Side-chain edits in a nanobody against a Flavobacterium lipocalin-like protein

The target was a lipocalin-like domain-containing protein from Flavobacterium.

Target sequence: MKKQILTLGAAALLLASCSSDDNGSSSIDQSLLHKKWYYVSYEVGGQNFPYDDHEACGKDYIELKADGTVRDVDVSDCEEVVDQYNYTVDGNTITLSLAGVTRTGKVLKLTGNTLQVEATFDFDGDGTAEVVKENYTSIQ

Starting nanobody, numbered sequentially like the target: DVQLQASGGGSVQAGGSLRLSCVASQNVSRFEYTGWYRQVPGSQRERVALILGGNIQYAGSVEGRFTISRDNAKNSIYLQMNNLKPEDSAVYYCRALAIRWYWGQGTQVTVSS

All structures and outcomes were predicted by computation, and none was measured experimentally.

1. The first candidate combined p.Arg30Gly in CDR1 with p.Ala98Arg and p.Ile99Trp in CDR3, and was predicted to bind better than the starting design. Trp99 kept isoleucine's contact with target Leu6, added a backbone hydrogen bond to it and reached target Phe123, a suitable partner for an aromatic ring. Arg98 lay against target Gly125, whereas alanine had only grazed target Phe121. Gly30 gave up a marginal contact with target Asp124. No edit could be credited alone, and all three entered the baseline.

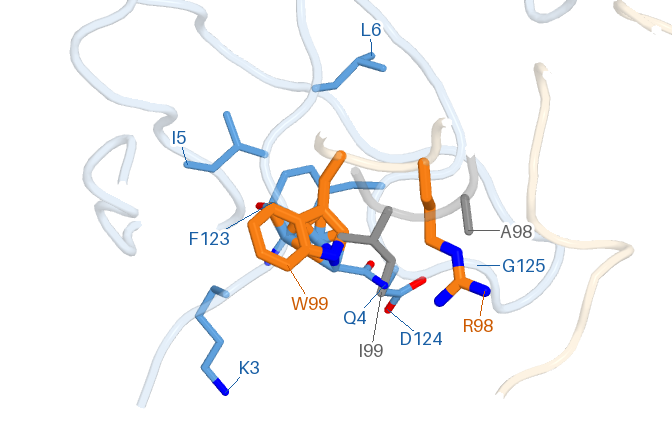
The edits p.Ile99Trp and p.Ala98Arg near target Leu6, Phe123 and Gly125, with old side chains gray, new ones orange and target residues blue. Each close-up shows one of several predicted models, with close polar atoms joined by dashes; only those that persist from model to model count as bonds in the text.

2. The CDR2 edit p.Leu52Pro was predicted to impair binding. Leucine had rested on target Leu98 and Val101, but proline reached only Val101. The binder shifted, and new CDR3 contacts with target Tyr42, Phe123 and Asp124 apparently did not compensate. The baseline kept leucine.

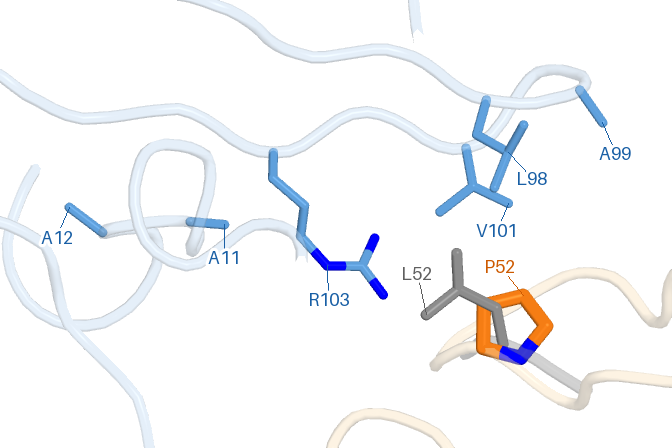
The edit p.Leu52Pro beside target Leu98 and Val101.

3. With p.Thr34Ile in CDR1 and p.Gln57Glu in CDR2, the candidate ranked lower than the baseline. Neither residue at position 34 engaged the target steadily, and Glu57 touched target Ala99 as glutamine had. The binder moved, however, and its Trp99 left target Phe123. That loss may have mattered, but could not be traced to either edit.

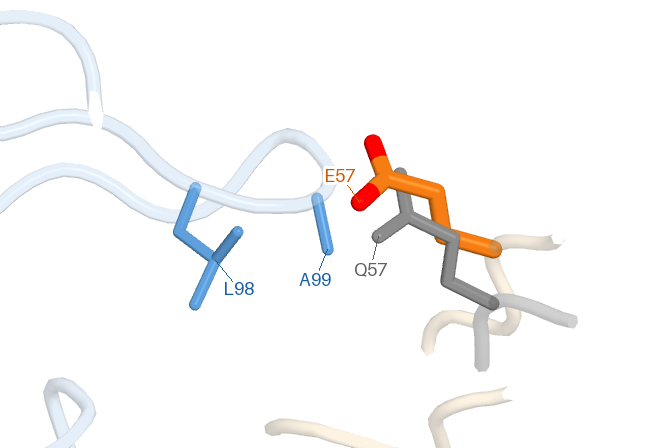
The edit p.Gln57Glu beside target Leu98 and Ala99.

4. Predicted affinity was much lower after p.Tyr102Arg in CDR3, and no reliable binding arrangement emerged. The tyrosine had made no stable contact with the target, so contacts did not explain the result.

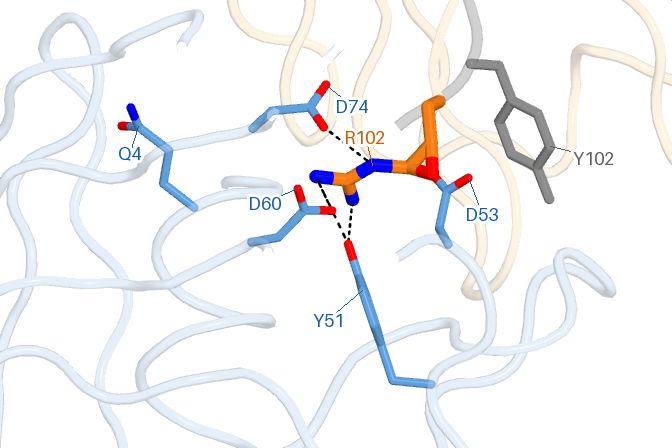
The edit p.Tyr102Arg with target Tyr51, Asp53 and Asp74.

5. The edit p.Leu52Asn was computed to be unfavorable. Like proline, asparagine retained target Val101 but lost target Leu98, suggesting that a polar amide suited this hydrophobic patch poorly. Binder Tyr33 picked up Leu98, while binder Asn55 and Gln57 both released target Ala99.

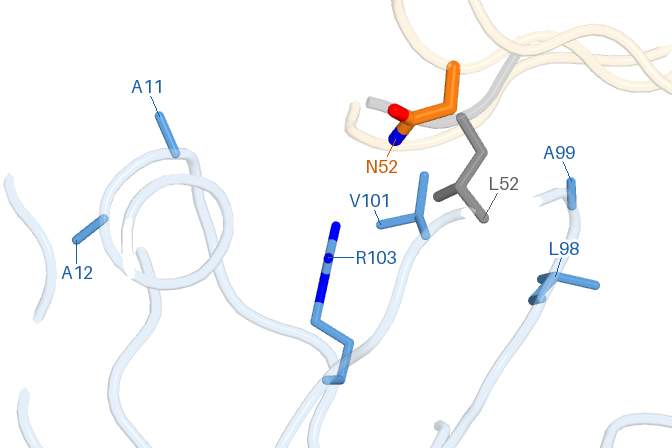
The edit p.Leu52Asn near target Leu98, Ala99 and Val101.

6. A candidate carrying p.Trp99Val was predicted to bind worse. Tryptophan had bridged target Leu6 and Phe123 and hydrogen-bonded to Leu6 through its backbone, whereas valine merely brushed target Ile5. The binder repositioned, bringing its Glu32 against target Leu14. Valine was probably too small to span the site, and Trp99 stayed.

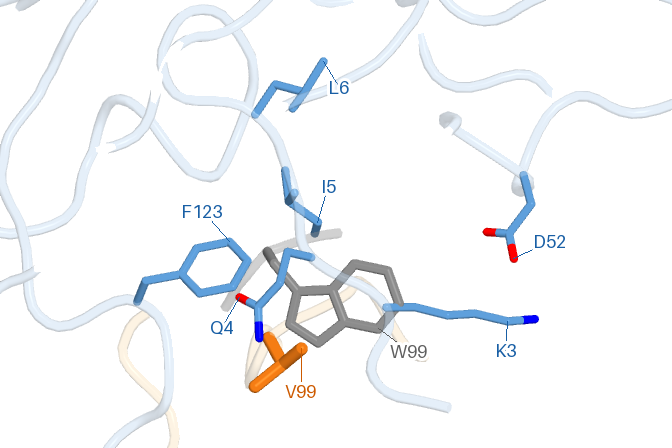
The edit p.Trp99Val near target Ile5, Leu6 and Phe123.

7. Together, p.Gln26Thr, p.Gly53Pro and p.Arg98Asn, one in each CDR, ranked far lower and left the binder's placement uncertain. In the baseline, Gln26 had no lasting contact, Gly53 skimmed target Val101 and Arg98 met target Gly125. Proline may have strained CDR2, or asparagine may have been too short, but the effects were not separable.

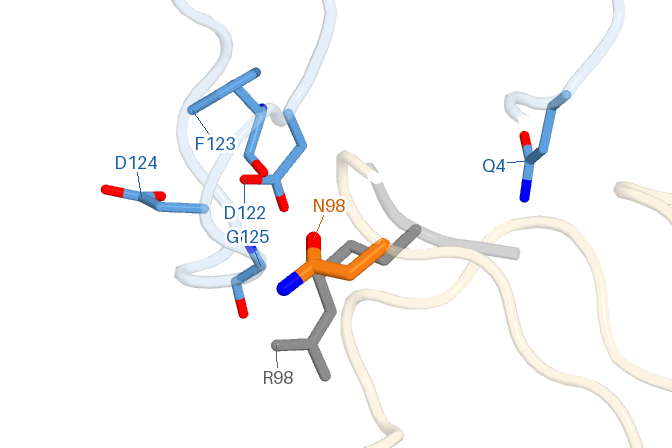
The edit p.Arg98Asn beside target Phe123, Asp124 and Gly125.

8. The combination of p.Asn55Tyr, p.Leu97Asn and p.Arg100Ile was predicted to impair binding severely, with no dependable model of the complex. Asn55 in CDR2 had hydrogen-bonded to the backbone of target Ala99. In CDR3, Leu97 had touched target Ala10 and Arg100 had formed a salt bridge with target Asp53. Isoleucine could not supply that charge, although any of the edits might have contributed.

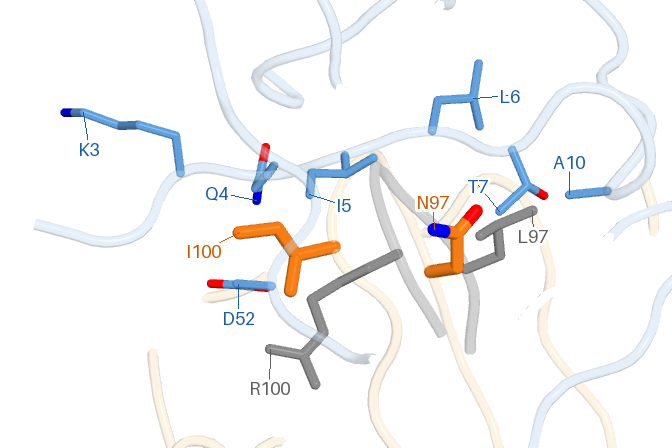
The edits p.Arg100Ile and p.Leu97Asn, laid onto the baseline pose, near target Leu6, Ala10 and Asp52.

9. With p.Leu52Asp, predicted affinity was far lower, and the binder could not be placed with confidence. A carboxylate is costly to remove from water, which plausibly made it even less suitable than proline or asparagine against target Leu98 and Val101.

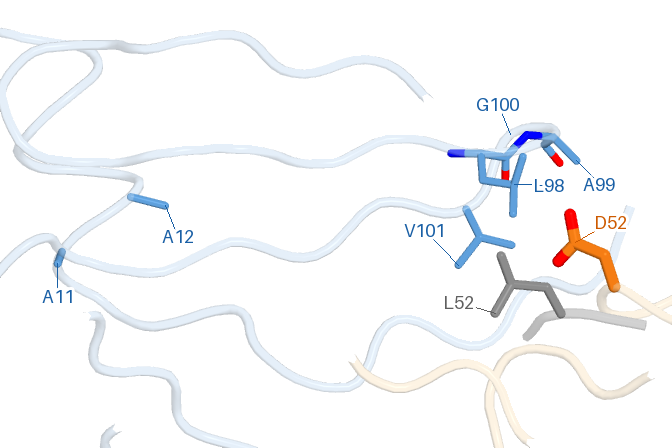
The edit p.Leu52Asp beside target Leu98 and Val101.

10. The next candidate paired p.Gly30Arg, which restored the starting residue, with p.Leu97Ser, and was predicted to bind much better. Where glycine had made no steady contact, Arg30 hydrogen-bonded to the backbone of target Asp124 and Gly125 and rested against the latter. Ser97 exchanged leucine's contact with target Ala10 for a hydrogen bond to the backbone of target Gly9, which binder Trp101 now also touched. Both new side chains could donate hydrogen bonds to exposed loop backbone, a likely source of the joint gain. This candidate became the baseline.

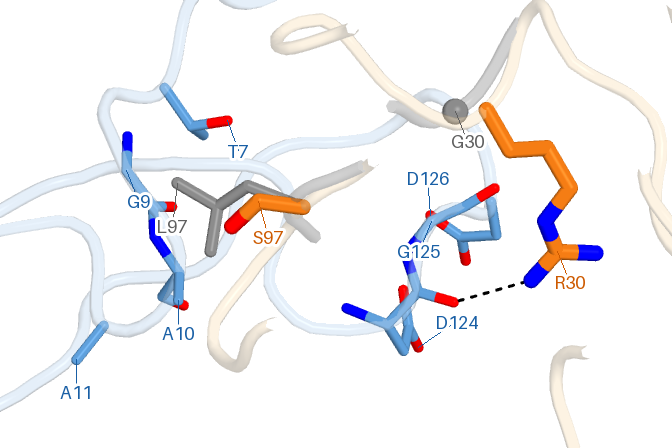
The edits p.Leu97Ser and p.Gly30Arg near target Gly9, Ala10, Asp124 and Gly125.

11. The set p.Glu32Leu, p.Leu50Val and p.Ser97Arg was computed to be strongly unfavorable and yielded no trustworthy pose. Glu32 in CDR1 had lain against target Leu6, Leu50 in CDR2 against target Leu98, and Ser97 had bonded to target Gly9. Arginine may have crowded the serine's site, or valine fallen short of Leu98, but neither was tested alone.

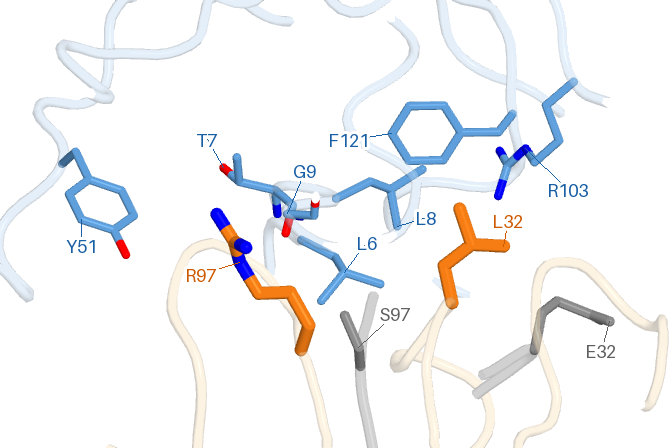
The edits p.Ser97Arg and p.Glu32Leu near target Leu6, Gly9 and Arg103.

12. A candidate with p.Glu32Met and p.Leu52Val ranked far lower, its orientation on the target unresolved. Baseline Glu32 contacted target Leu6, and Leu52 by now reached target Leu8 as well as Leu98 and Val101. Valine preserved hydrophobicity but may have lacked the length, while removing glutamate's charge could also have been responsible.

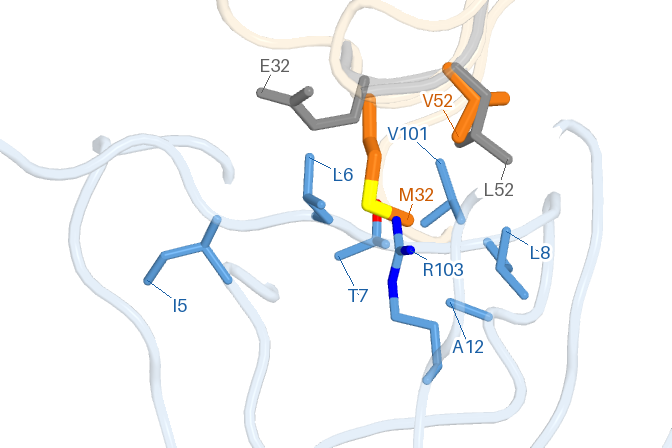
The edits p.Leu52Val and p.Glu32Met, superimposed on the baseline pose, near target Leu6, Leu8 and Val101.

13. Combining p.Tyr33Thr, p.Leu52Lys and p.Gln57Val was predicted to impair binding greatly, and no credible pose was found. Tyr33 in CDR1 had hydrogen-bonded to target Asp83, and Gln57 had touched target Ala99. Threonine shortened the first side chain, and lysine put a charge where Leu52 had met the hydrophobic patch. Individual contributions remained unknown.

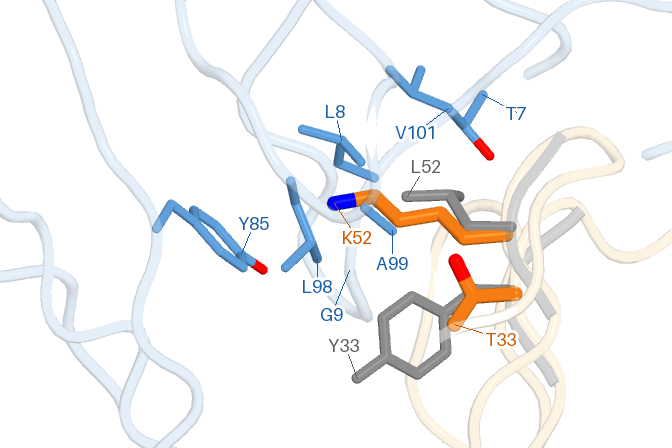
The edits p.Leu52Lys and p.Tyr33Thr, laid onto the baseline pose, near target Leu8, Leu98 and Val101.

14. Predicted affinity was again much lower with p.Arg30Lys, p.Leu52Tyr and p.Arg100Leu, which gave no well-defined complex. Lysine might not have reproduced the bonds from Arg30 to target Asp124 and Gly125, and tyrosine might have overfilled the site of Leu52. Leucine could not maintain the salt bridges from Arg100 to target Asp52 and Asp53. No single cause was isolated.

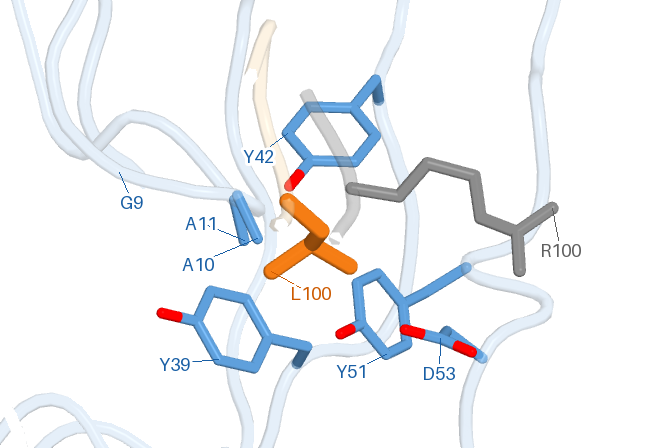
The edit p.Arg100Leu, superimposed on the baseline pose, near target Tyr51 and Asp53.

15. On its own, p.Arg100Asp was predicted to make the nanobody bind far worse. The salt bridges to target Asp52 and Asp53 gave way to glancing contacts with target Lys2 and Lys3, consistent with repulsion from the acidic pair. The binder shifted and its Arg30 lost target Asp124 and Gly125, although its Leu52 gained target Ala99 and its Trp99 gained Gly125.

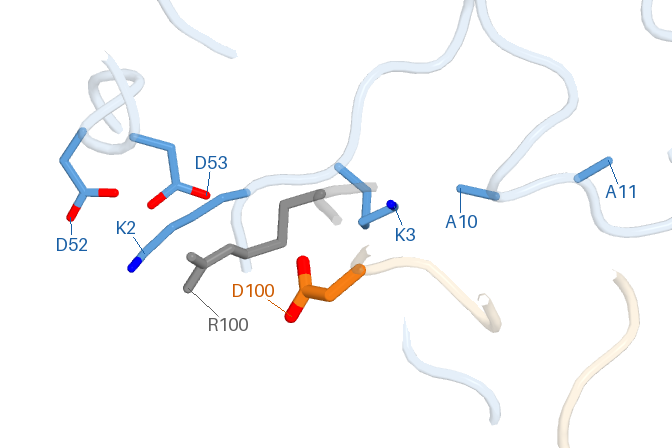
The edit p.Arg100Asp with target Lys2, Lys3, Asp52 and Asp53.

16. The CDR3 edit p.Arg95Ile was computed to be highly unfavorable, leaving no convincing placement. Arginine had formed salt bridges with target Asp74 and Asp83. A nonpolar replacement presumably deprived these carboxylates of an important partner.

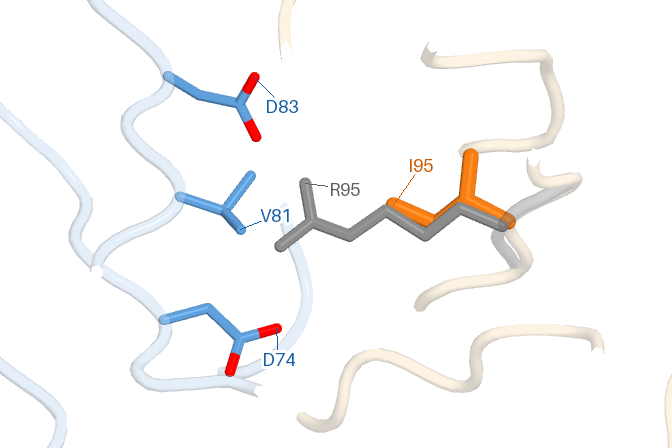
The edit p.Arg95Ile, laid onto the baseline pose, near target Asp74, Val81 and Asp83.

17. The CDR3 edit p.Trp101Ser was predicted to improve binding. Tryptophan had pressed against target Gly9, Ala10, Asp72 and Asp74, whereas serine hydrogen-bonded to the backbone of Ala10. A small hydroxyl probably suited these polar surroundings better than a bulky ring, and the edit was retained.

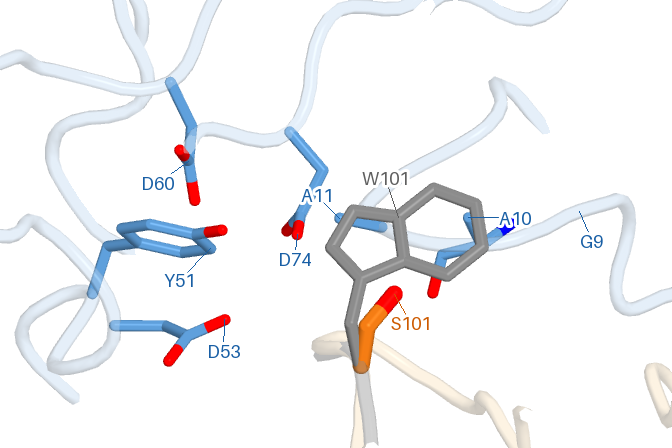
The edit p.Trp101Ser near target Gly9, Ala10 and Asp74.

Candidate 17 was the best overall and ranked far higher than the start, with a confidently predicted interface. Its net edits were p.Leu97Ser, p.Ala98Arg, p.Ile99Trp and p.Trp101Ser.

Final nanobody: DVQLQASGGGSVQAGGSLRLSCVASQNVSRFEYTGWYRQVPGSQRERVALILGGNIQYAGSVEGRFTISRDNAKNSIYLQMNNLKPEDSAVYYCRASRWRSYWGQGTQVTVSS

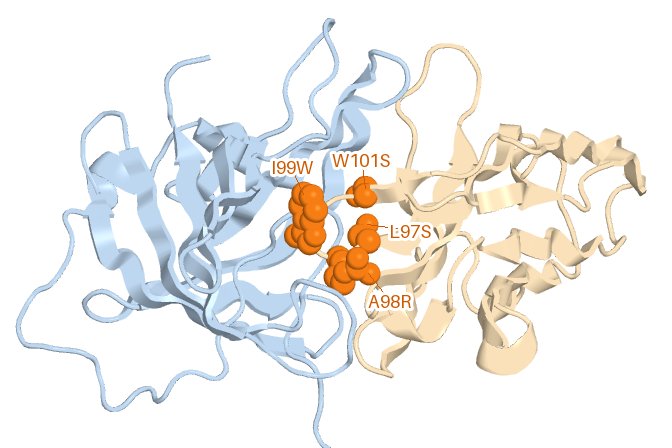
The final complex, with the target pale blue, the binder pale orange and side chains differing from the start as orange spheres.

Against this target, the predictions favored positive charge opposite the acidic residues, with binder Arg95 facing target Asp83 and binder Arg100 facing target Asp52 and Asp53. They favored leucine at binder position 52, against target Leu8, Leu98 and Val101, and a large aromatic at position 99, which finally met target Tyr42, Asp52 and Phe123. Hydrogen-bond donors suited the target's loop backbone, notably binder Ser101 at Ala10. Binder Arg30 and Arg98 along target Phe123 to Gly125 were supported only in combinations, as was Ser97, whose bond to target Gly9 was absent from the final model. The framework residues Tyr37, Gln39, Arg45, Arg47 and Trp103 engaged the target between Asp74 and Asp83, but were never varied.

The predictions argued against proline or polar and acidic residues at binder position 52, a nonpolar residue at 95, a small one at 99, an acid at 100 and tryptophan's bulk at 101. They also disfavored arginine in place of binder Tyr102, a caution that a residue without steady target contacts was not necessarily free to change.